Designing a minibinder against a Roadblock/LAMTOR2 domain

An exposed β-strand edge poses a double chemical problem: its backbone needs hydrogen-bond partners, while the nonpolar side chains beside it need cover from water. Our target, a Roadblock/LAMTOR2 domain-containing protein from Gemmatimonadota, presents such an edge next to a helix, with charged residues nearby. The structures and binding effects that follow all come from calculation, and none is measured.

The target sequence: MTPPVSESARTLFATAIGEAEQTALLLDSSGAPLAGSYIDHRGRDISDEIGAALSGVSTEVSRSMRLLSIGRWTAVVVETDAATIALAPAAEDAVVLLASSSTVPLGLVRRVLTRSVALAINWMRGRV

The starting binder, 89 residues long: YRPGEKLIVNVKVTVYRRDPDTGELIPIIRFYLEAPIYDVNKADGVAEAFRNIVADFLAEQGIEDVELELEAIATDKRGEVVWRKVKRN

A model of the two together, with the target as the first chain:
């Protein structure tokens, strides 16, 4: 179980998300949340569960890019009837996860993802 | 396109389920990858690796009886497509 994140860390992505039906997390290499929060429809914080379920995809993408000697990937997006999930690396050992209603256009999802990555990078530098 | 220049590979894997009533393939999930490459000869490896990652993920989730379609392009800085691949199942 990871320690609770601070209040400022939980709200890191608020300005990137704005009023969109979206939720964002910053995850470490094990899928543990470093910042952001994921509150389900019943008001529970399920950040640890979401991180654990999706970290494998980002890890395998990163591993494959290294084996192919092509460097870093930019984004993975998973689109379903119910939701769109987007992942992007913020550092060697950190990934932003953005969960979005399926009604949000992919262009907006990608723009919010880009802003969220920028916030995450800046936040990680400021943690020292 | 000049060798060594940055290309962007976009890979789409569409997961289909066959409609038992009509026989039509119904898309149920789409997976997208975006990644830079600096050698067009790497594009095929990126696309195939991503398809395999998707297939493994679906198996881990217990999602069975689906067909996958791989569509991938590599574009240069002007947006011109310099490589593409389409593969069903």
């Amino acid at each position: 179980m990871t320690p609770p994140v601070s209040e400022s860390a939980r709200t890191l992505f608020a300005t990137a998300i704005g009023e969109a039906e979206q939720t964002a997390l910053l995850l470490d290499s094990s899928g543990a949340p470093l910042a952001g929060s994921y509150i389900d429809h019943r008001g529970r914080d399920i950040s640890d569960e979401i991180g654990a379920a999706l970290s494998g995809v980002s890890t395998e993408v990163s591993r494959s890019m290294r084996l192919l000697s092509i460097g870093r990937w930019t984004a993975v997006v998973v689109e379903t009837d119910a939701a769109t999930i987007a992942l992007a690396p913020a550092a060697e050992d950190a990934v932003v996860l953005l969960a979005s209603s399926s009604t949000v256009p992919l262009g907006l999802v990608r723009r919010v993802l880009t802003r969220s990555v920028a916030l995450a990078i800046n936040w990680m530098r400021g943690r020292v | 396109y000049r060798p060594g220049e940055k290309l962007i590979v976009n890979v789409k894997v569409t997961v289909y389920r066959r409609d038992p009533d009509t026989g039509e393939l119904i898309p149920i999930i789409r997976f997208y990858l975006e990644a830079p490459i600096y050698d067009v000869n790497k594009a095929d490896g990126v696309a195939e690796a991503f398809r395999n990652i998707v297939a493994d993920f679906l198996a881990e989730q217990g999602i069975e009886d689906v067909e996958l379609e791989l569509e991938a392009i590599a574009t240069d800085k002007r947006g011109e497509v310099v490589w593409r691949k389409v593969k069903r199942n």

The binder's second strand pairs with the target's edge, using Arg30, Tyr32 and Glu34 to bond to the backbone of target Glu79, Val77, Ala75 and Thr74. The binder's first helix lies against target Val57, Val61, Met65 and Ile70. Each step makes substitutions in the best design so far, the incumbent, and is compared with it.

Step 1. With Thr14→Val and Tyr32→Arg, the design is predicted to bind better. Position 14 has no steady target contact either way. Arg32 keeps the backbone bond to target Val77, gives up the ring's packing on Val77 and Leu106, and replaces a hydrogen bond to target Glu79 with a salt bridge. Binder Leu33 also settles onto target Trp73. Position 32 is the likelier cause, though this step cannot separate the two. Both substitutions enter the incumbent.

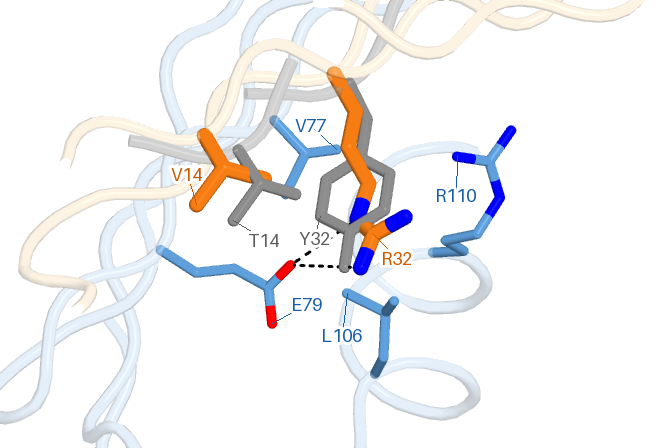
Tyr32→Arg and Thr14→Val, shown with target Val77, Glu79, Leu106 and Arg110; old side chains are gray, new ones orange and target residues blue. These views use one predicted model apiece and draw its polar contacts as dashes; the text counts only contacts that most of the models share.

Step 2. Ile28→Val with Phe50→Leu leaves predicted binding about the same. Position 28 only grazes the target in either form. Leu50 loses the ring's contacts with target Val61 and Val76, but binder Leu33 now reaches Val76, perhaps compensating. The incumbent stays.

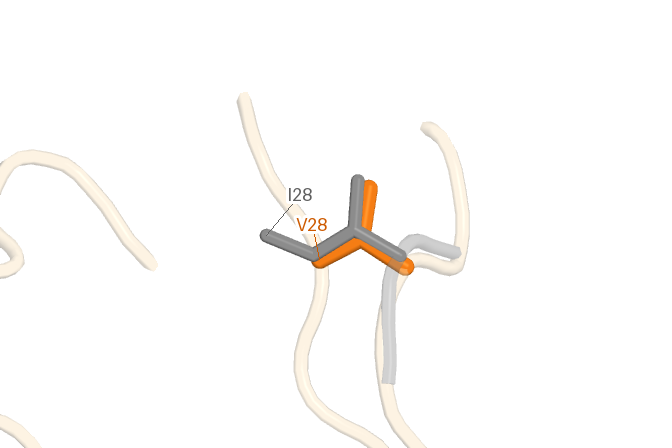
Ile28→Val, with no target residue near enough to draw.

Step 3. Phe31→Tyr is predicted to destabilize the complex. Either ring rests on target Val78, but binder Leu33 now loses target Trp73, while Arg32 gains packing on target Val77. The added hydroxyl may be awkward in these nonpolar surroundings, nudging the strand. We keep Phe31.

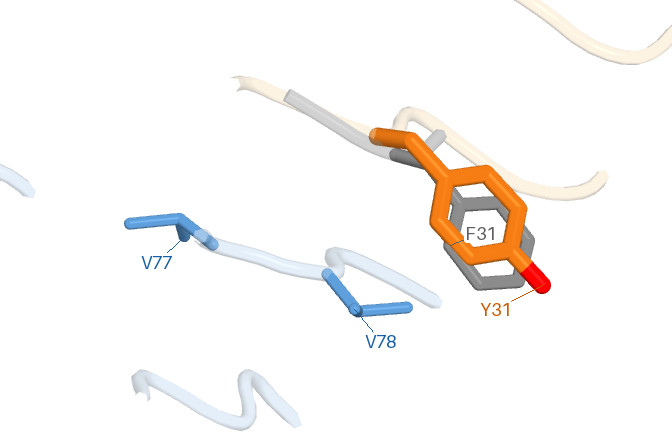
Phe31→Tyr beside target Val77 and Val78.

Step 4. The Tyr1→Pro variant is expected to be a stronger binder. Neither residue holds a steady contact with the target, so the contacts offer no explanation. Pro1 joins the incumbent.

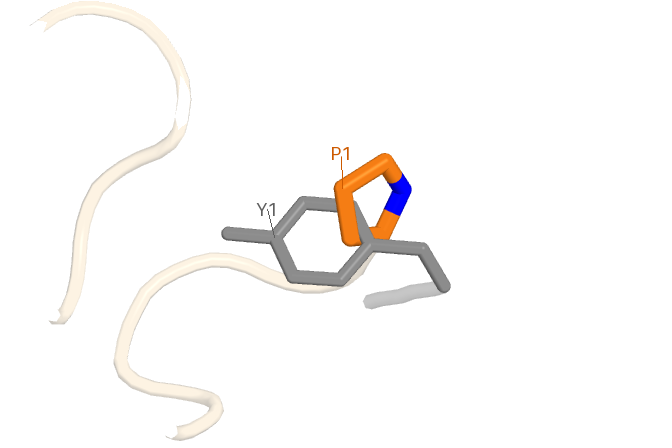
Tyr1→Pro, with no target residue within drawing range.

Step 5. Combining Arg30→Asn and Ala35→Ile gives a design predicted to bind far worse. Asn30 keeps the backbone bond to target Glu79 and also packs against it. Ile35 extends alanine's contact with target Trp73 to Met65, Ile70 and Arg72, while binder Leu33 loses Trp73. Isoleucine may crowd this corner, or asparagine may suit the strand poorly; we cannot tell which. Both are dropped.

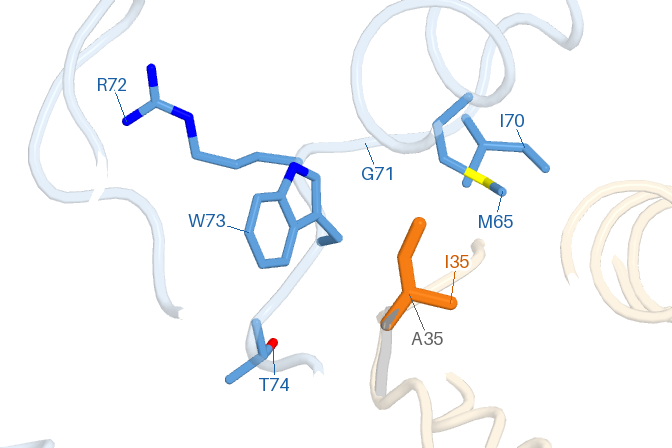
Ala35→Ile among target Met65, Ile70, Arg72 and Trp73.

Step 6. Phe31→Tyr returns alongside Pro36→Tyr, and we get what is expected to be a weaker binder. Unlike proline, Tyr36 has a backbone NH, and it gains a backbone bond to target Arg72 as well as packing on Thr74. However, binder Leu33 loses target Trp73 and binder Ile37 loses target Ile70. Tyr31 is already unfavorable alone, so we learn only that Tyr36 does not rescue it. Neither is kept.

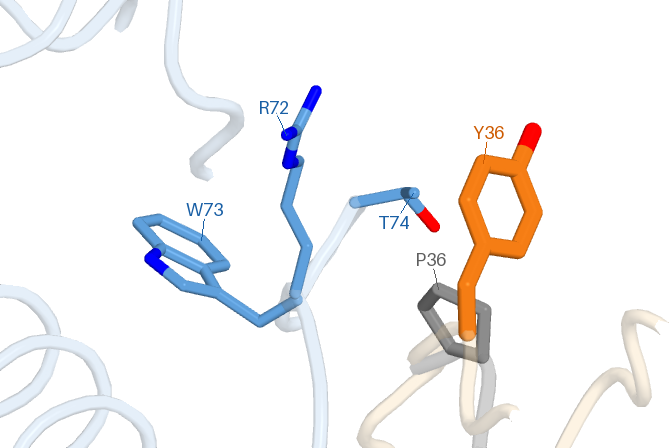
Pro36→Tyr next to target Arg72, Trp73 and Thr74.

Step 7. After Lys42→Gly, the design is predicted to bind worse. Lysine hydrogen-bonds to the backbone of target Leu68 and lays its carbon chain on Ile70. Glycine does neither and tends to loosen helices, and either effect could account for the loss. Lys42 stays.

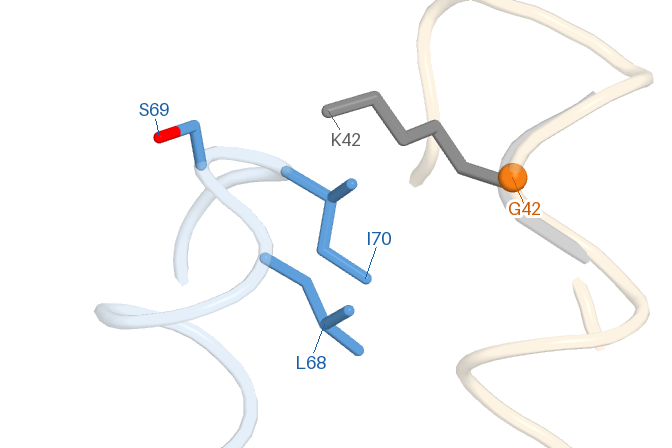
Lys42→Gly opposite target Leu68, Ser69 and Ile70.

Step 8. Reverting Arg32→Tyr is predicted to destabilize the complex. The ring packs on target Val77 again, and the salt bridge to target Glu79 becomes a hydrogen bond. Binder Leu33 loses target Trp73, and binder Ile53 loses target Val57. This isolates position 32 and suggests that a flexible polar chain fits there better than a rigid ring. Arg32 remains.

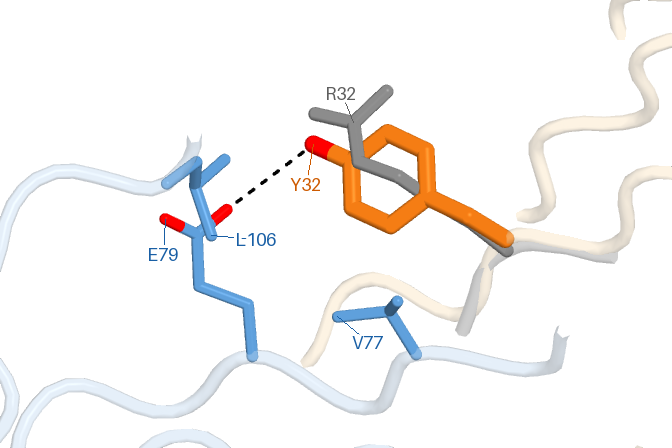
Arg32→Tyr with target Val77, Glu79 and Leu106.

Step 9. Phe31→Gln together with Arg32→Lys yields what is expected to be a far weaker binder. No reliable bound arrangement emerges, so we have no new contacts to read. Lysine keeps the positive charge, making the loss of nonpolar cover on target Val78 a plausible but unproven cause. The incumbent stands.

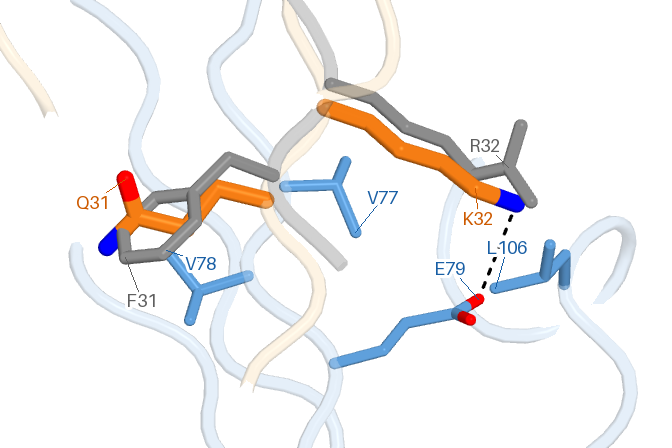
Phe31→Gln and Arg32→Lys, drawn with target Val77, Val78, Glu79 and Leu106.

Step 10. Arg32→Phe and Leu33→Gln are predicted to destabilize the complex greatly. Phe32 keeps the backbone bond and packs on target Val77, but offers Glu79 no polar partner. Gln33 leaves target Trp73 for Val76, placing an amide against a hydrocarbon surface. Target Met65 loses binder Val46 and gains Ala35. Either substitution could be costly, and both are discarded.

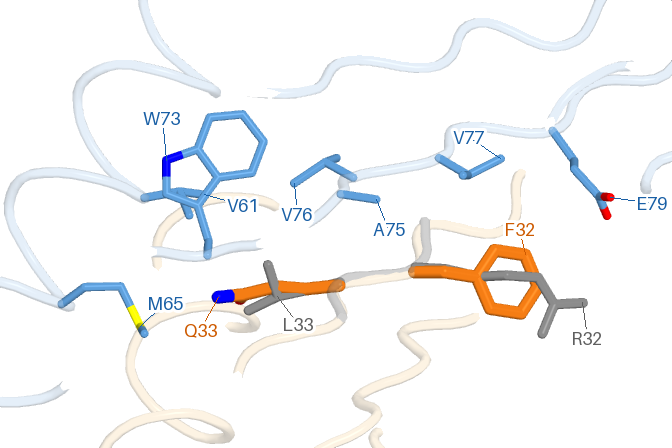
Arg32→Phe and Leu33→Gln, with target Trp73, Val76, Val77 and Glu79.

Step 11. With Ala35→Val and Ile37→Phe, we have what is expected to be a stronger binder. Val35 keeps target Trp73 and adds Met65, while Phe37 takes over the packing on target Ile70. Binder Lys42 gains a hydrogen bond to the backbone of target Ser69. The pair probably fills this nonpolar corner more snugly, though neither can claim the credit alone. Both go into the incumbent.

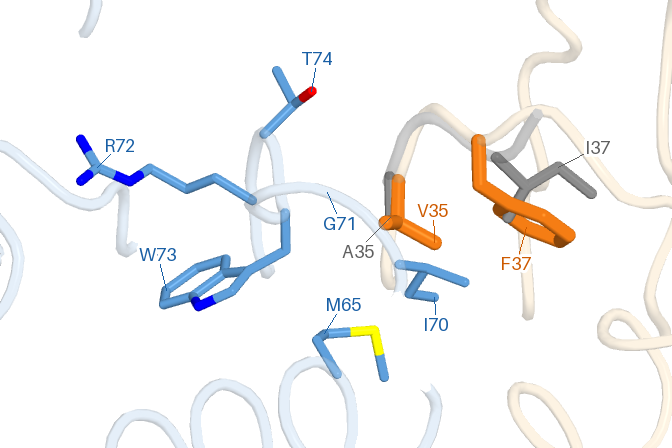
Ala35→Val and Ile37→Phe near target Met65, Ile70 and Trp73.

Step 12. The design carrying Ile28→Leu and Leu33→Ala is predicted to bind far worse. Position 28 stays peripheral, but Ala33 no longer packs on target Trp73 and only brushes Ala75 and Val76. Binder Lys42 loses target Ser69, and binder Val46 loses target Met65. A gap left by the smaller side chain at 33 is the likelier cause. We keep neither.

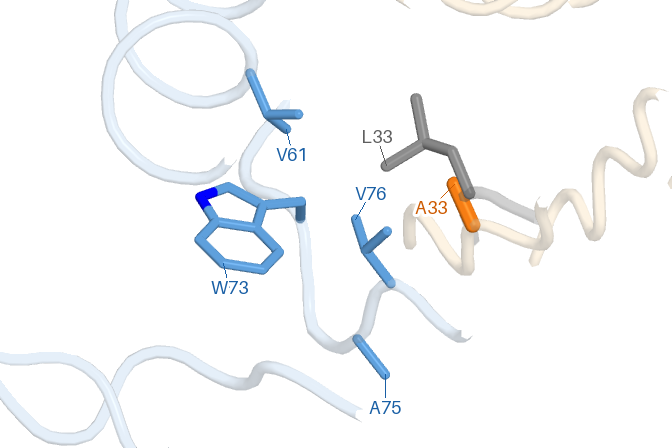
Leu33→Ala facing target Val61, Trp73, Ala75 and Val76.

Step 13. Pro36→Arg plus Gly45→Tyr makes little predicted difference to the stability of the complex. Arg36, like proline, scarcely meets the target. Tyr45 packs on target Leu68, which glycine only skims, but binder Lys42 loses its bond to target Ser69. Gain and loss may cancel, and the incumbent is unchanged.

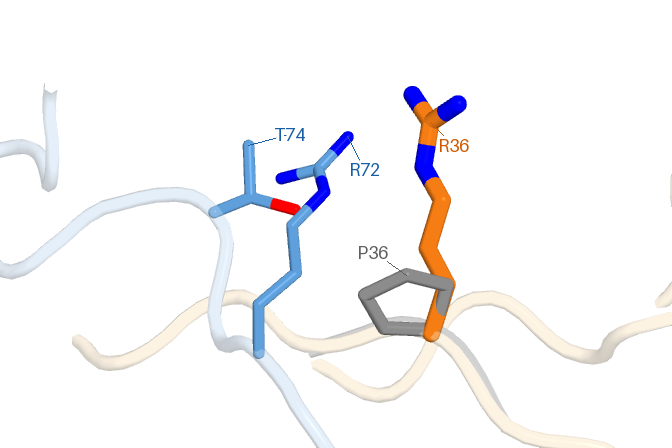
Pro36→Arg alongside target Arg72 and Thr74.

Step 14. With Arg30→Lys and Phe50→Met, the design is predicted to bind about as well. Lys30 preserves the positive charge and the backbone bond to target Glu79. Met50 makes only glancing contact with target Val61 and Val76, and binder Leu33 again picks up Val76, which may offset the missing ring. Neither is adopted.

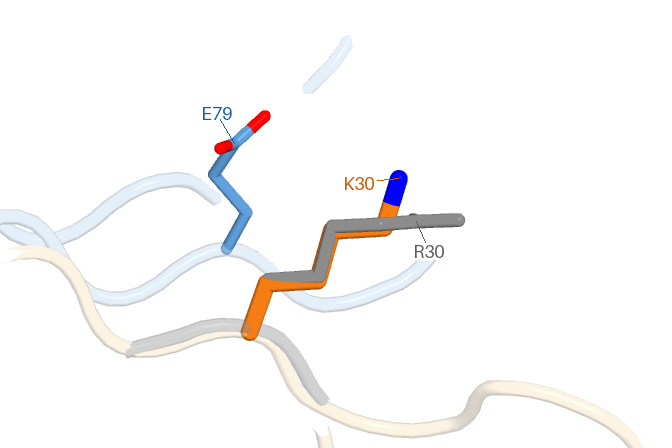
Arg30→Lys beside target Glu79.

Step 15. Arg32→Leu with Leu33→Arg, a swap of neighbors, is predicted to destabilize the complex severely. The model finds no trustworthy placement for the binder. Adjacent strand side chains point in opposite directions, so the swap presumably sends a charge toward target Trp73 and a hydrocarbon toward target Glu79. The incumbent stays.

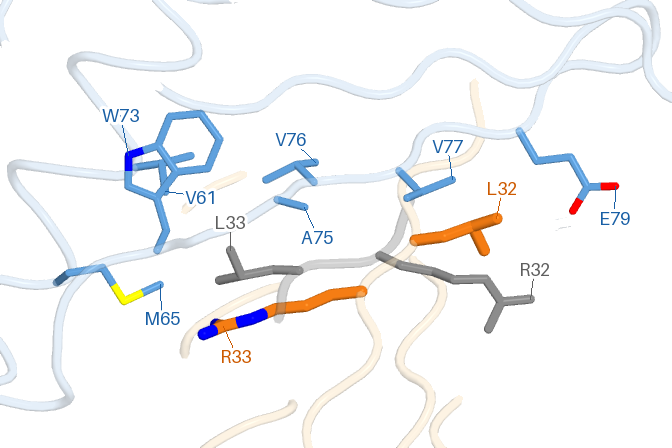
Arg32→Leu and Leu33→Arg, shown with target Trp73, Val76, Val77 and Glu79.

Step 16. Val40→Ile leaves predicted binding essentially unchanged. Neither side chain at this helix position steadily touches the target, so the extra carbon has little to act on. Val40 is retained.

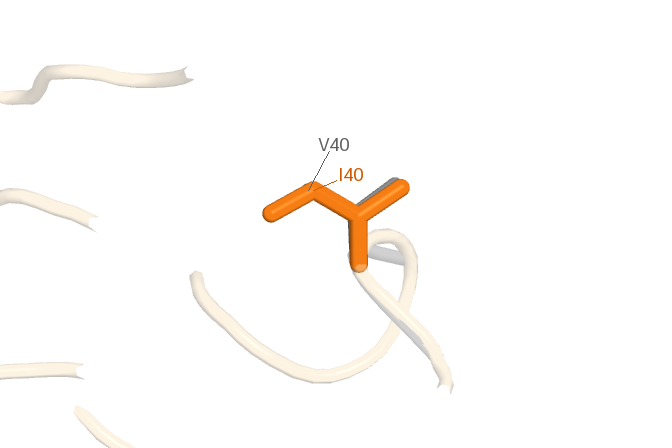
Val40→Ile, with no target residue close enough to show.

Step 17. Arg32→Gln is expected to give a binder of similar strength. Glutamine keeps the backbone bond to target Val77 but loses the salt bridge to Glu79. The charge therefore seems dispensable, and arginine's advantage over tyrosine may owe more to shape and flexibility. Arg32 stays.

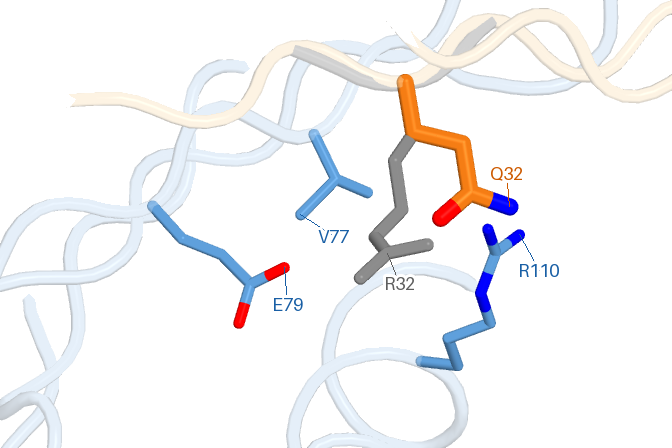
Arg32→Gln with target Val77, Glu79 and Arg110.

The best design overall is the incumbent from step 11, carrying Tyr1→Pro, Thr14→Val, Tyr32→Arg, Ala35→Val and Ile37→Phe. It is predicted to bind far better than the start, and its interface is modelled with confidence.

Its sequence: PRPGEKLIVNVKVVVYRRDPDTGELIPIIRFRLEVPFYDVNKADGVAEAFRNIVADFLAEQGIEDVELELEAIATDKRGEVVWRKVKRN

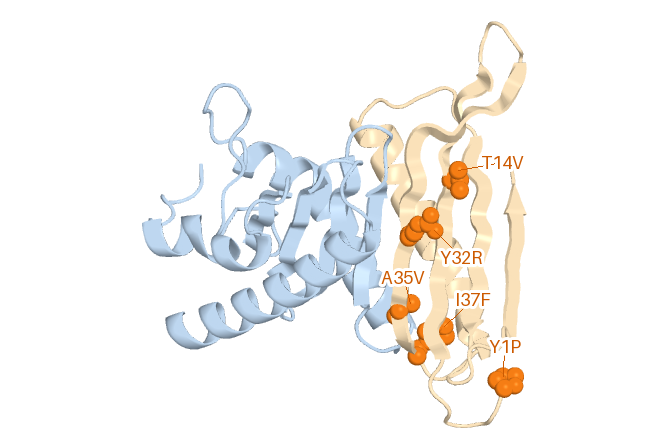
The whole final complex, with the target pale blue, the binder pale orange and side chains that differ from the start as orange spheres.

So what does this target want? The predictions favor a strand that pairs with its edge through binder positions 30, 32 and 34, with nonpolar side chains in between: Phe31 on target Val78, Leu33 on Trp73, and Val35 on Met65 and Trp73, followed by Phe37 on target Ile70. Position 32 does best with a flexible polar residue, arginine or glutamine. Binder Glu34 forms a salt bridge with target Arg110, though it is never varied here.

On the binder's helix, the predictions favor Lys42, reaching the backbone of target Leu68 and Ser69. Binder Val46, Phe50, Ile53 and Phe57 cover the target's helical face, and position 50 appears to tolerate leucine or methionine.

They disfavor tyrosine at 31 or 32 and glycine at 42. Every design that makes Leu33 small, polar or charged also fares far worse, as do those with Gln31 or Ile35, although each carries a second substitution. Extra contacts alone do not ensure better predicted binding, and several weaker designs gain some while losing the one between binder Leu33 and target Trp73.